# Mutating a minibinder against an actinomycete hydrolase

The binder covers a largely helical surface of a cytosine/adenosine deaminase-related metal-dependent hydrolase from Actinomycetes. This surface combines an acidic patch, a glycine-containing stretch of helix and a loop bearing a phenylalanine. All structures and binding effects described here are computed, not measured.

Target sequence: MDGKPITITLSADQALVLSDWLERLEADTALRRVVDDPAVWSALHTIGGTLDKSLTLIFSADYTDRLASARERLIEALGGFDPDTGEGSQV

Starting binder, 91 residues: SSISAEEQLEKLREVEKEMKALARIVEESKGRLSKEDILDAQDELINKGKEAQKLIKDIDGIDFYNLMREIRKSYRELLELLVKLIKEIYQ

Modelled complex:
Amino acid sequence: MDGKPITITLSADQALVLSDWLERLEADTALRRVVDDPAVWSALHTIGGTLDKSLTLIFSADYTDRLASARERLIEALGGFDPDTGEGSQV
Amino acid sequence: SSISAEEQLEKLREVEKEMKALARIVEESKGRLSKEDILDAQDELINKGKEAQKLIKDIDGIDFYNLMREIRKSYRELLELLVKLIKEIYQ
Repeated sequence: MDGKPITITLSADQALVLSDWLERLEADTALRRVVDDPAVWSALHTIGGTLDKSLTLIFSADYTDRLASARERLIEALGGFDPDTGEGSQV
Repeated sequence: SSISAEEQLEKLREVEKEMKALARIVEESKGRLSKEDILDAQDELINKGKEAQKLIKDIDGIDFYNLMREIRKSYRELLELLVKLIKEIYQ
């Protein structure tokens, strides 16, 4: 179990949406409190920082439009998943 | 002769300050900005973001993470304002 790091592959859409959400998680006191384990913050900081370095789209004029499109594509792929119920609906 | 991580962080802090200064100027002037002024501000903002992206390749740590959170928030908020202002001119 110890030893080698684990690699996770995200699509560009997933990376963009996650990166944006992590920025908002850090900035909102109420959302920040949801993560109540300092050890978990170690992983979130690593993920957030890596995404900051990897995503050239962050500093583009069409960032807001690209984020909205990425969100729409991901939500459509989930078949209308509702996070409140944990169920997808037919779209 | 690469610059030290401490020097890179100081340059990144300068970028953050410049973004906030640009945001303040745009907010104080938004009823008086021409289309050219708005596009110039957008170009300056994008260039500051690209400068930040060059600086962050080789730095890490909690100070890097916290500063990038502030830069991303400032960039996103100002870009959204500039896009809104352009749309109001073209409507």

The acidic patch comprises target D20, E23, E26 and D52, the glycines are target G48 and G49, and the loop includes target F59, S60 and A61. The binder meets them with helices 2 and 3. Below, residues belong to the binder unless assigned to the target.

## I56A and I59E

Following I56A and I59E, the predicted complex is more stable. In helix 2, A56 still rests against target K53 but no longer reaches target D52. In the adjoining loop, E59 loses the backbone hydrogen bond that I59 makes to target K53. Y65 gives up its bond to target E26 and settles against target T46 and G49. These contacts do not clearly explain the gain. Both mutations are carried forward.

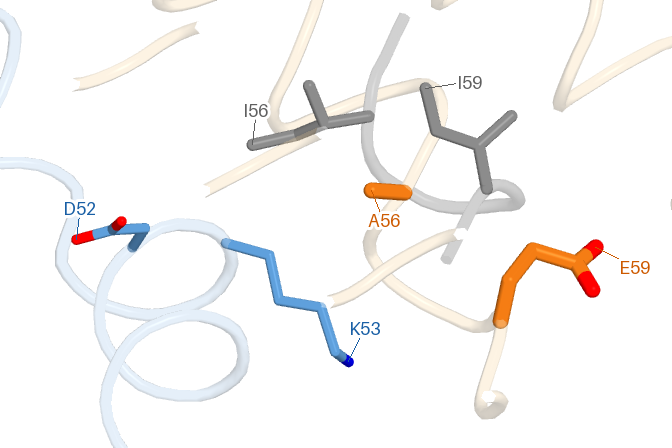
I56A and I59E beside target D52 and K53, with old side chains gray, new ones orange and target residues blue. The close-ups each come from a single predicted structure, whose polar contacts are dashed; some don't hold up in repeat predictions, and the text doesn't count them.

## K50M, E59A, R72I and Y75E

Introducing K50M, E59A, R72I and Y75E lowers predicted affinity relative to the best design so far. In helix 3, R72 hydrogen-bonds to target S19 and Y63 and forms a salt bridge with target D52, whereas isoleucine offers only packing. M50 scarcely reaches target F59, E75 still lies against it, and the binder shifts. Losing arginine's polar contacts is a plausible cause. The variant is dropped.

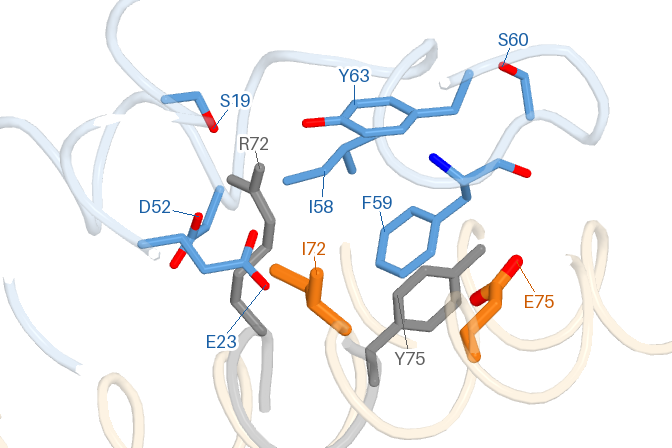
R72I and Y75E with target S19, D52, F59 and Y63.

## Y65R, R69K and R72Y

With Y65R, R69K and R72Y in helix 3, the variant is expected to be an inferior binder and is set aside. K69 preserves the salt bridge to target E26, but neither it nor Y72 pairs with the charge of target D52 as the arginines do. R65 stays against target T46 and G49. Arginine's broad, charged tip probably links neighboring acids better than these replacements can.

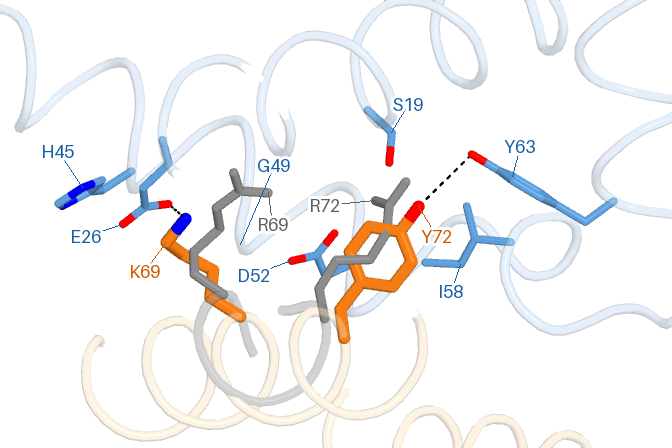
R72Y and R69K with target E26, D52, I58 and Y63.

## K50Y and E59R

After K50Y and E59R, the modelled complex is less stable, so neither is kept. Y50 in helix 2 lies against target F59, as lysine does, and R59 restores the backbone bond to target K53. I46 loses touch with target S60. A positive charge near target K53 may be unfavorable, although the contacts show no clear cause.

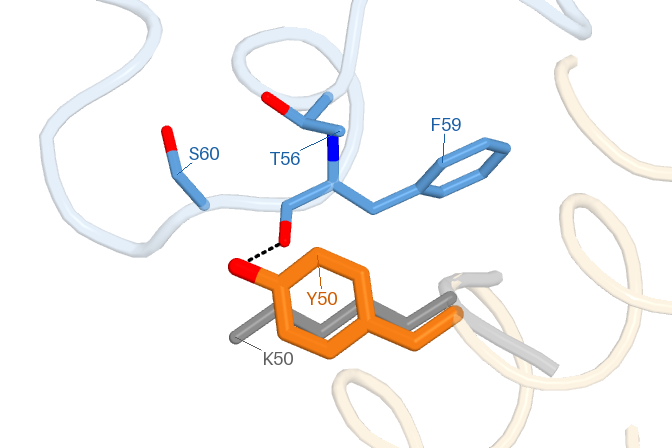
K50Y beside target T56, F59 and S60.

## G49K, D60E, R69Q and R72Y

Introducing G49K, D60E, R69Q and R72Y sharply reduces predicted affinity, and no reliable binding arrangement emerges. The mutations remove the arginines that pair with target D52, lengthen the loop acid that pairs with target K53, and place a long side chain near target F59. Lost charge pairing and crowding could both contribute. The best design so far stands.

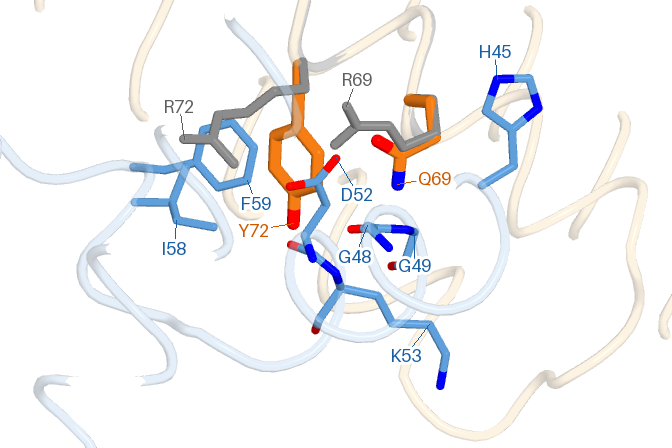
R72Y and R69Q, overlaid on the earlier design's pose, with target G48, D52 and I58.

## A56L, Y65N, R69K and R72H

Carrying A56L, Y65N, R69K and R72H, the variant is predicted to be a far poorer binder and is discarded. Its placement is too uncertain to assign contacts. R69 and R72 are again replaced together, this time along with the ring covering target T46 and G49, which probably leaves helix 3 with little grip.

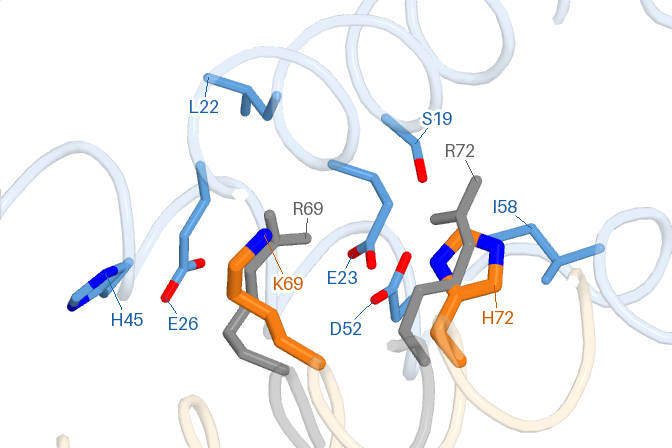
R69K and R72H with target S19, E23, E26 and D52.

## K50F and I62S

Following K50F and I62S, the computed complex is less stable. F50 touches target T56 as well as target F59, while position 62 in helix 3 has no persistent target contact before or after. The interface therefore does not explain the loss; serine may support the binder's own helix less well. Neither mutation is retained.

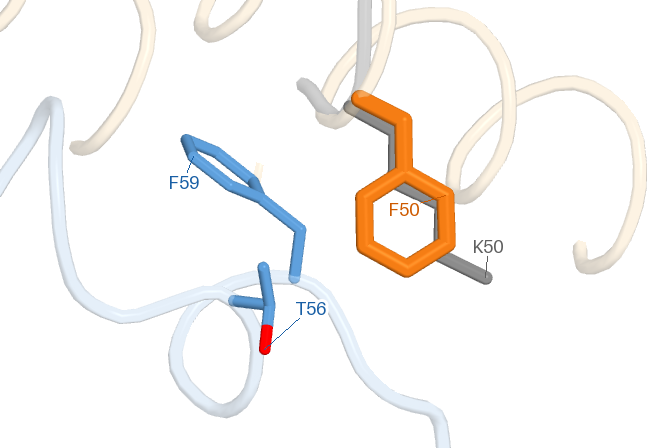
K50F beside target T56 and F59.

## M68L and R76G

Introducing M68L and R76G into helix 3 decreases predicted affinity, and the pair is dropped. Leucine preserves methionine's packing against target D52 and K53, but glycine forfeits the salt bridge from R76 to target E23. Since glycine also tends to loosen helices, R76G is the likelier cause.

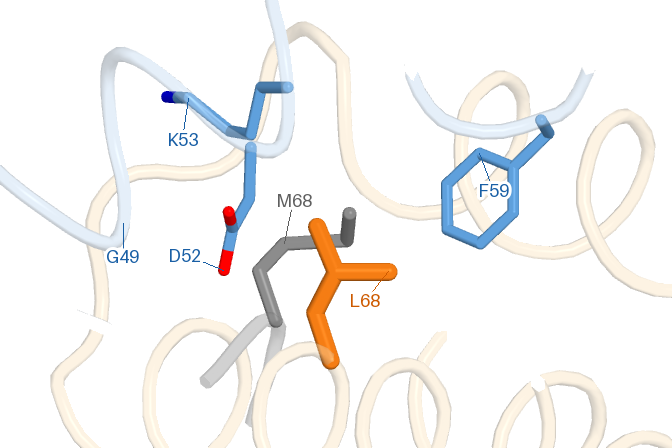
M68L with target G49, D52, K53 and F59.

## Q42R, E70R, Y75F and L79N

With Q42R, E70R, Y75F and L79N installed, the variant is a superior binder in prediction and becomes the best design so far. R42 in helix 2 and N79 in helix 3 both gain contact with target A61, the asparagine through a hydrogen bond to its backbone. F75 covers target S60 in addition to target F59. R70 makes no lasting contact but removes a negative charge near target E26. Better loop coverage and reduced repulsion may both help.

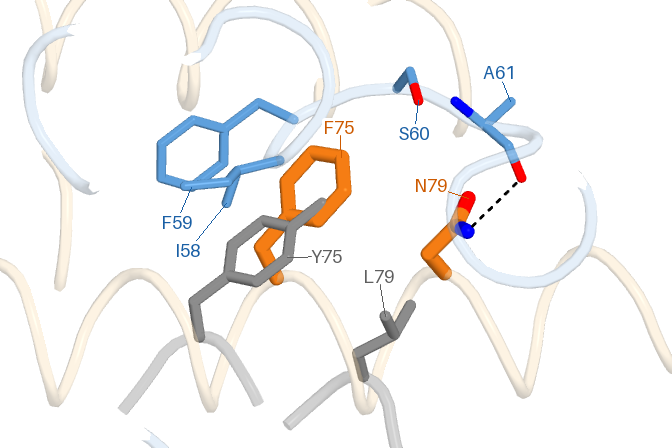
Y75F and L79N with target I58, F59, S60 and A61.

## Y65G and F75L

Following Y65G and F75L, the predicted complex is much less stable. In the best design so far, Y65 hydrogen-bonds to target E26 and lies over target H45 and G49; glycine leaves almost none of this. L75 keeps target F59 but loses target S60. Aromatic rings appear to fill these sites better, and both stay.

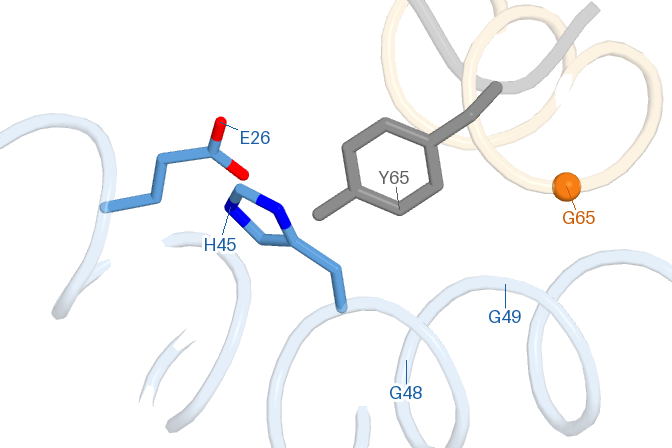
Y65G with target E26, H45, G48 and G49.

## G49T, A56P and I71E

Introducing G49T, A56P and I71E greatly lowers expected affinity and leaves no dependable pose. Proline may distort helix 2 beside target K53, threonine adds bulk near target F59, and glutamate puts a charge where I71 meets that same ring. Their effects cannot be separated, and none is kept.

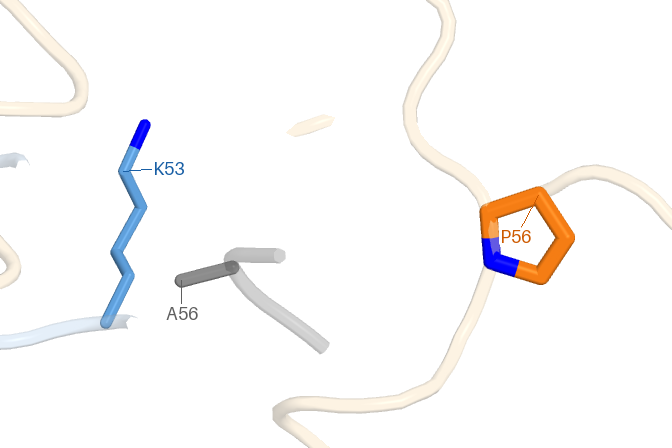
A56P, overlaid on the earlier design's pose, beside target K53.

## E59I and Y65L

With E59I and Y65L, the design is expected to bind less well and is not adopted. Position 59 bonds to target K53 through the backbone with either side chain. L65 contacts target T46 and G49 but loses tyrosine's hydrogen bond to target E26 and its packing on target H45. Nonpolar bulk alone seems an incomplete substitute here.

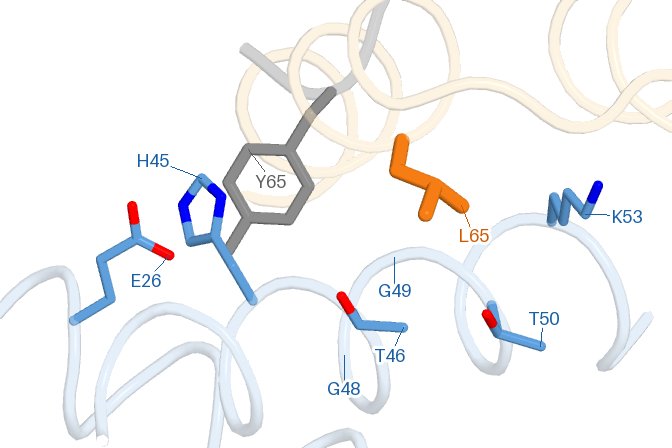
Y65L with target E26, H45, T46 and G49.

## A56W, E59T, I71M and F75Y

After A56W, E59T, I71M and F75Y, the modelled complex is far less stable, and the variant is discarded. W56 reaches target F59, but M71 and M68 come away from it. Y75 loses target S60, and the salt bridge from D60 to target K53 disappears. The large tryptophan may displace the side chains that normally surround target F59.

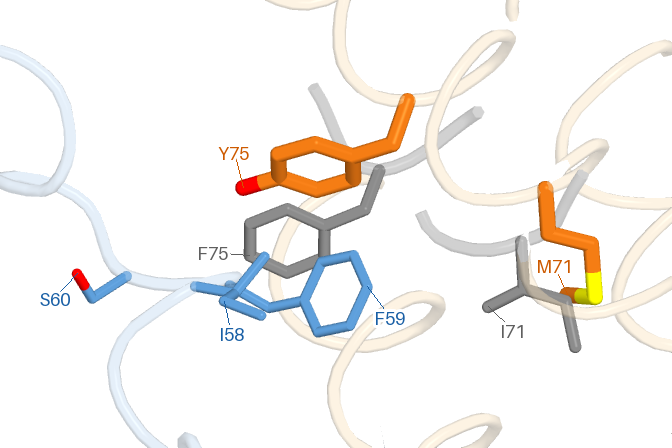
F75Y and I71M with target I58, F59 and S60.

## I46V and E59R

Introducing I46V and E59R reduces computed affinity, so neither is carried forward. Their own contacts change little: V46 in helix 2 still meets target A61, and R59 keeps the backbone bond to target K53. Elsewhere, A56 separates from target K53 and Y65 from target E26, suggesting an indirect effect.

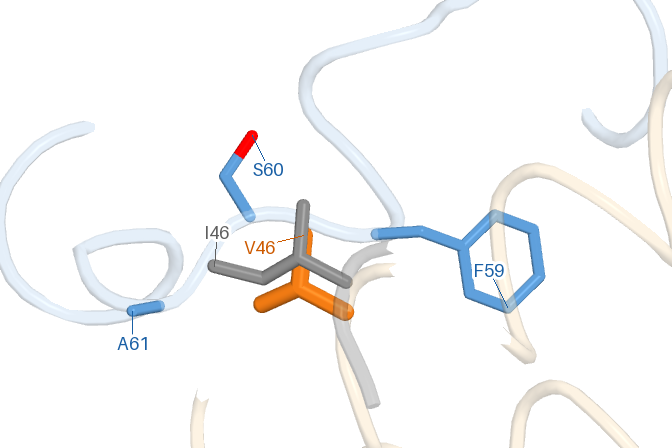
I46V beside target F59, S60 and A61.

## R42Q and I46V

With R42Q and I46V installed, the variant is predicted to be a roughly equivalent binder, and the best design so far is unchanged. Both positions keep contact with target A61, and V46 adds target S60. R76 loses its links to target D20 and Y63 without evident net cost. This tolerance suggests that R42 is dispensable and that E59R is the likelier liability in the preceding variant.

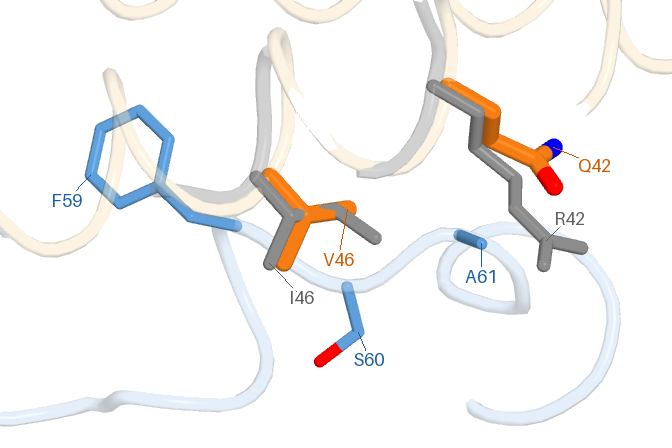
I46V and R42Q beside target F59, S60 and A61.

## G49F, F75W and R76K

Following G49F, F75W and R76K, the predicted complex is much less stable. W75 leaves target F59 and S60 for target Y63, and Q53 also loses its packing on target F59. K76 preserves the salt bridges to target D20 and E23 but not the hydrogen bond to target Y63. F49 only grazes target D52. The added bulk probably disturbs the fit around the target loop, and the variant is dropped.

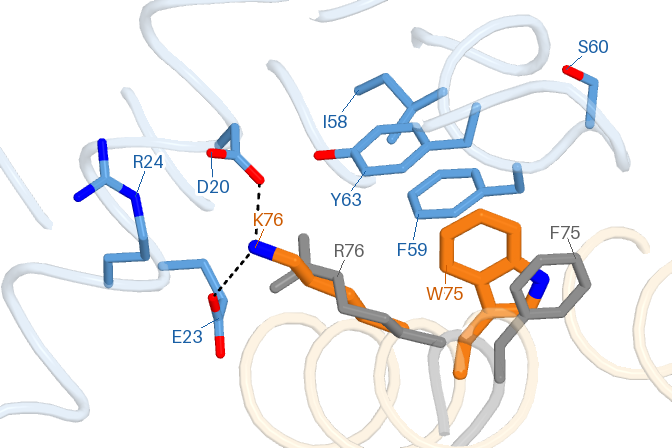
R76K and F75W with target D20, E23, F59 and Y63.

## K50H, S74A and V83Q

Introducing K50H, S74A and V83Q increases predicted affinity, and all three are carried forward. K50 has no steady contact at this stage, whereas H50 hydrogen-bonds to the backbone of target T56 and F59. In helix 3, position 74 stays clear of the target and position 83 only brushes target A61. Histidine's bonds are the most visible explanation, although alanine may also stabilize the helix.

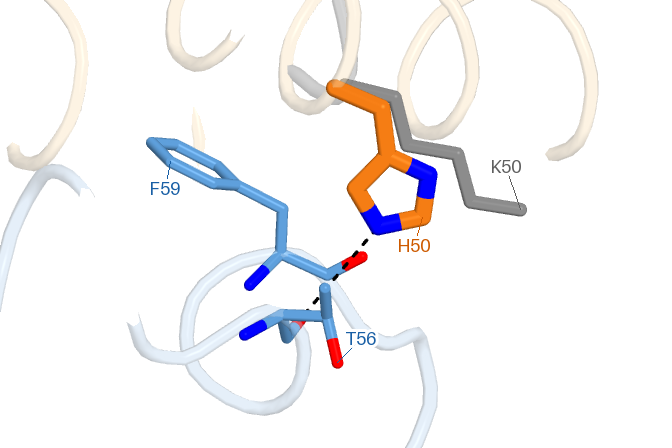
K50H beside target T56 and F59.

## G49R, Y65T, R72N and R76I

With G49R, Y65T, R72N and R76I, the variant is expected to be a far inferior binder and is rejected. It cannot be placed reliably on the target. The replaced Y65, R72 and R76 together engage target D20, E23, E26 and D52, so much of the hold on the acidic patch is probably lost. Position 49 also gains bulk again.

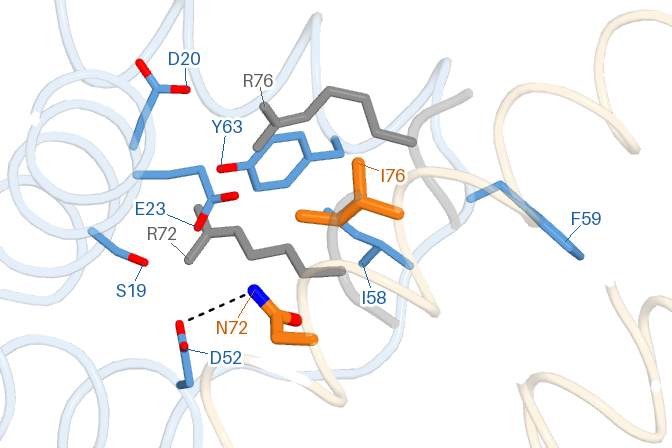
R72N and R76I with target D20, E23, D52 and Y63.

## R69E and I71T

Following R69E and I71T, the computed complex is far less stable, and neither is kept. R69 forms salt bridges with target E26 and D52 and bonds to the backbone of target G48. Glutamate instead sets a like charge beside target E26, and Y65 loses that residue too. Because T71 still contacts target F59, charge reversal is the more probable cause.

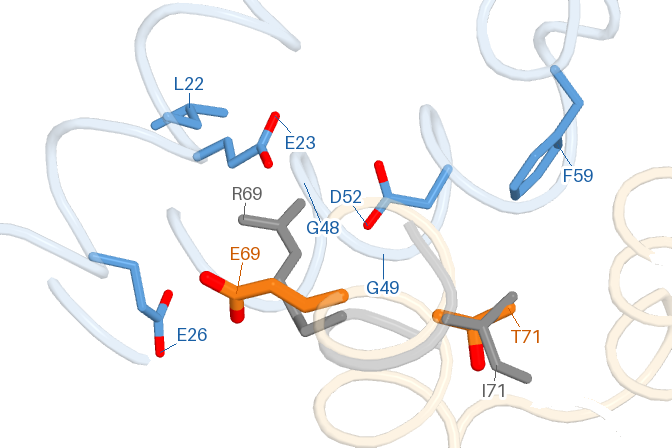
R69E and I71T with target E26, G48, D52 and F59.

## Q42R, K50H, I56A, I59E, E70R, S74A, Y75F, L79N and V83Q together

The overall best design carries these accumulated mutations. It is predicted to bind far better than the starting design, and its interface is modelled with confidence.

Final sequence: SSISAEEQLEKLREVEKEMKALARIVEESKGRLSKEDILDARDELINKGHEAQKLAKDEDGIDFYNLMRRIRKAFRELNELLQKLIKEIYQ

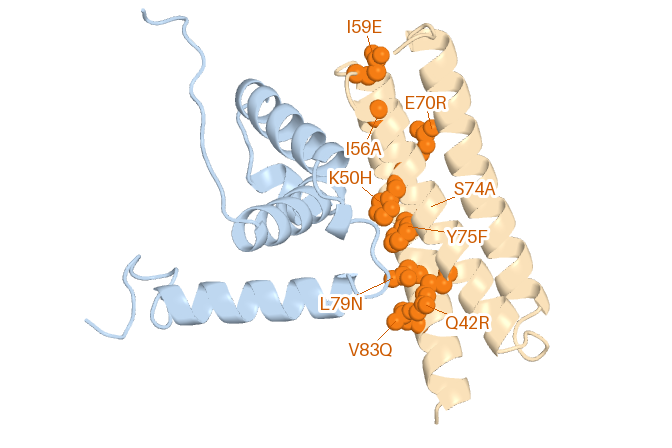
The whole final complex, with the target pale blue, the binder pale orange and side chains that differ from the start as orange spheres.

Because mutations always come in groups, preferences at single positions are inferences. At the acidic patch, the predictions favor arginines at binder positions 69, 72 and 76, with no acid at 70. They also favor tyrosine at 65, whose ring covers target H45 and G49 while it bonds to target E26.

Around target F59, they favor nonpolar packing from M68, I71 and F75, bordered by polar H50, Q53 and N79, which bond to the target backbone. Beside target K53, the favored combination is a small A56 with acidic E59 and D60. Positions 42 and 46 tolerate glutamine and valine together.

The predictions disfavor removing or reversing the arginine charges on the acidic patch, putting glycine or proline in place of helical contact residues, and placing acids against target F59 or arginine at binder position 59. Tryptophan at 56 or 75 and every tested replacement of binder G49 accompany large predicted losses, so added bulk at these sites is best avoided.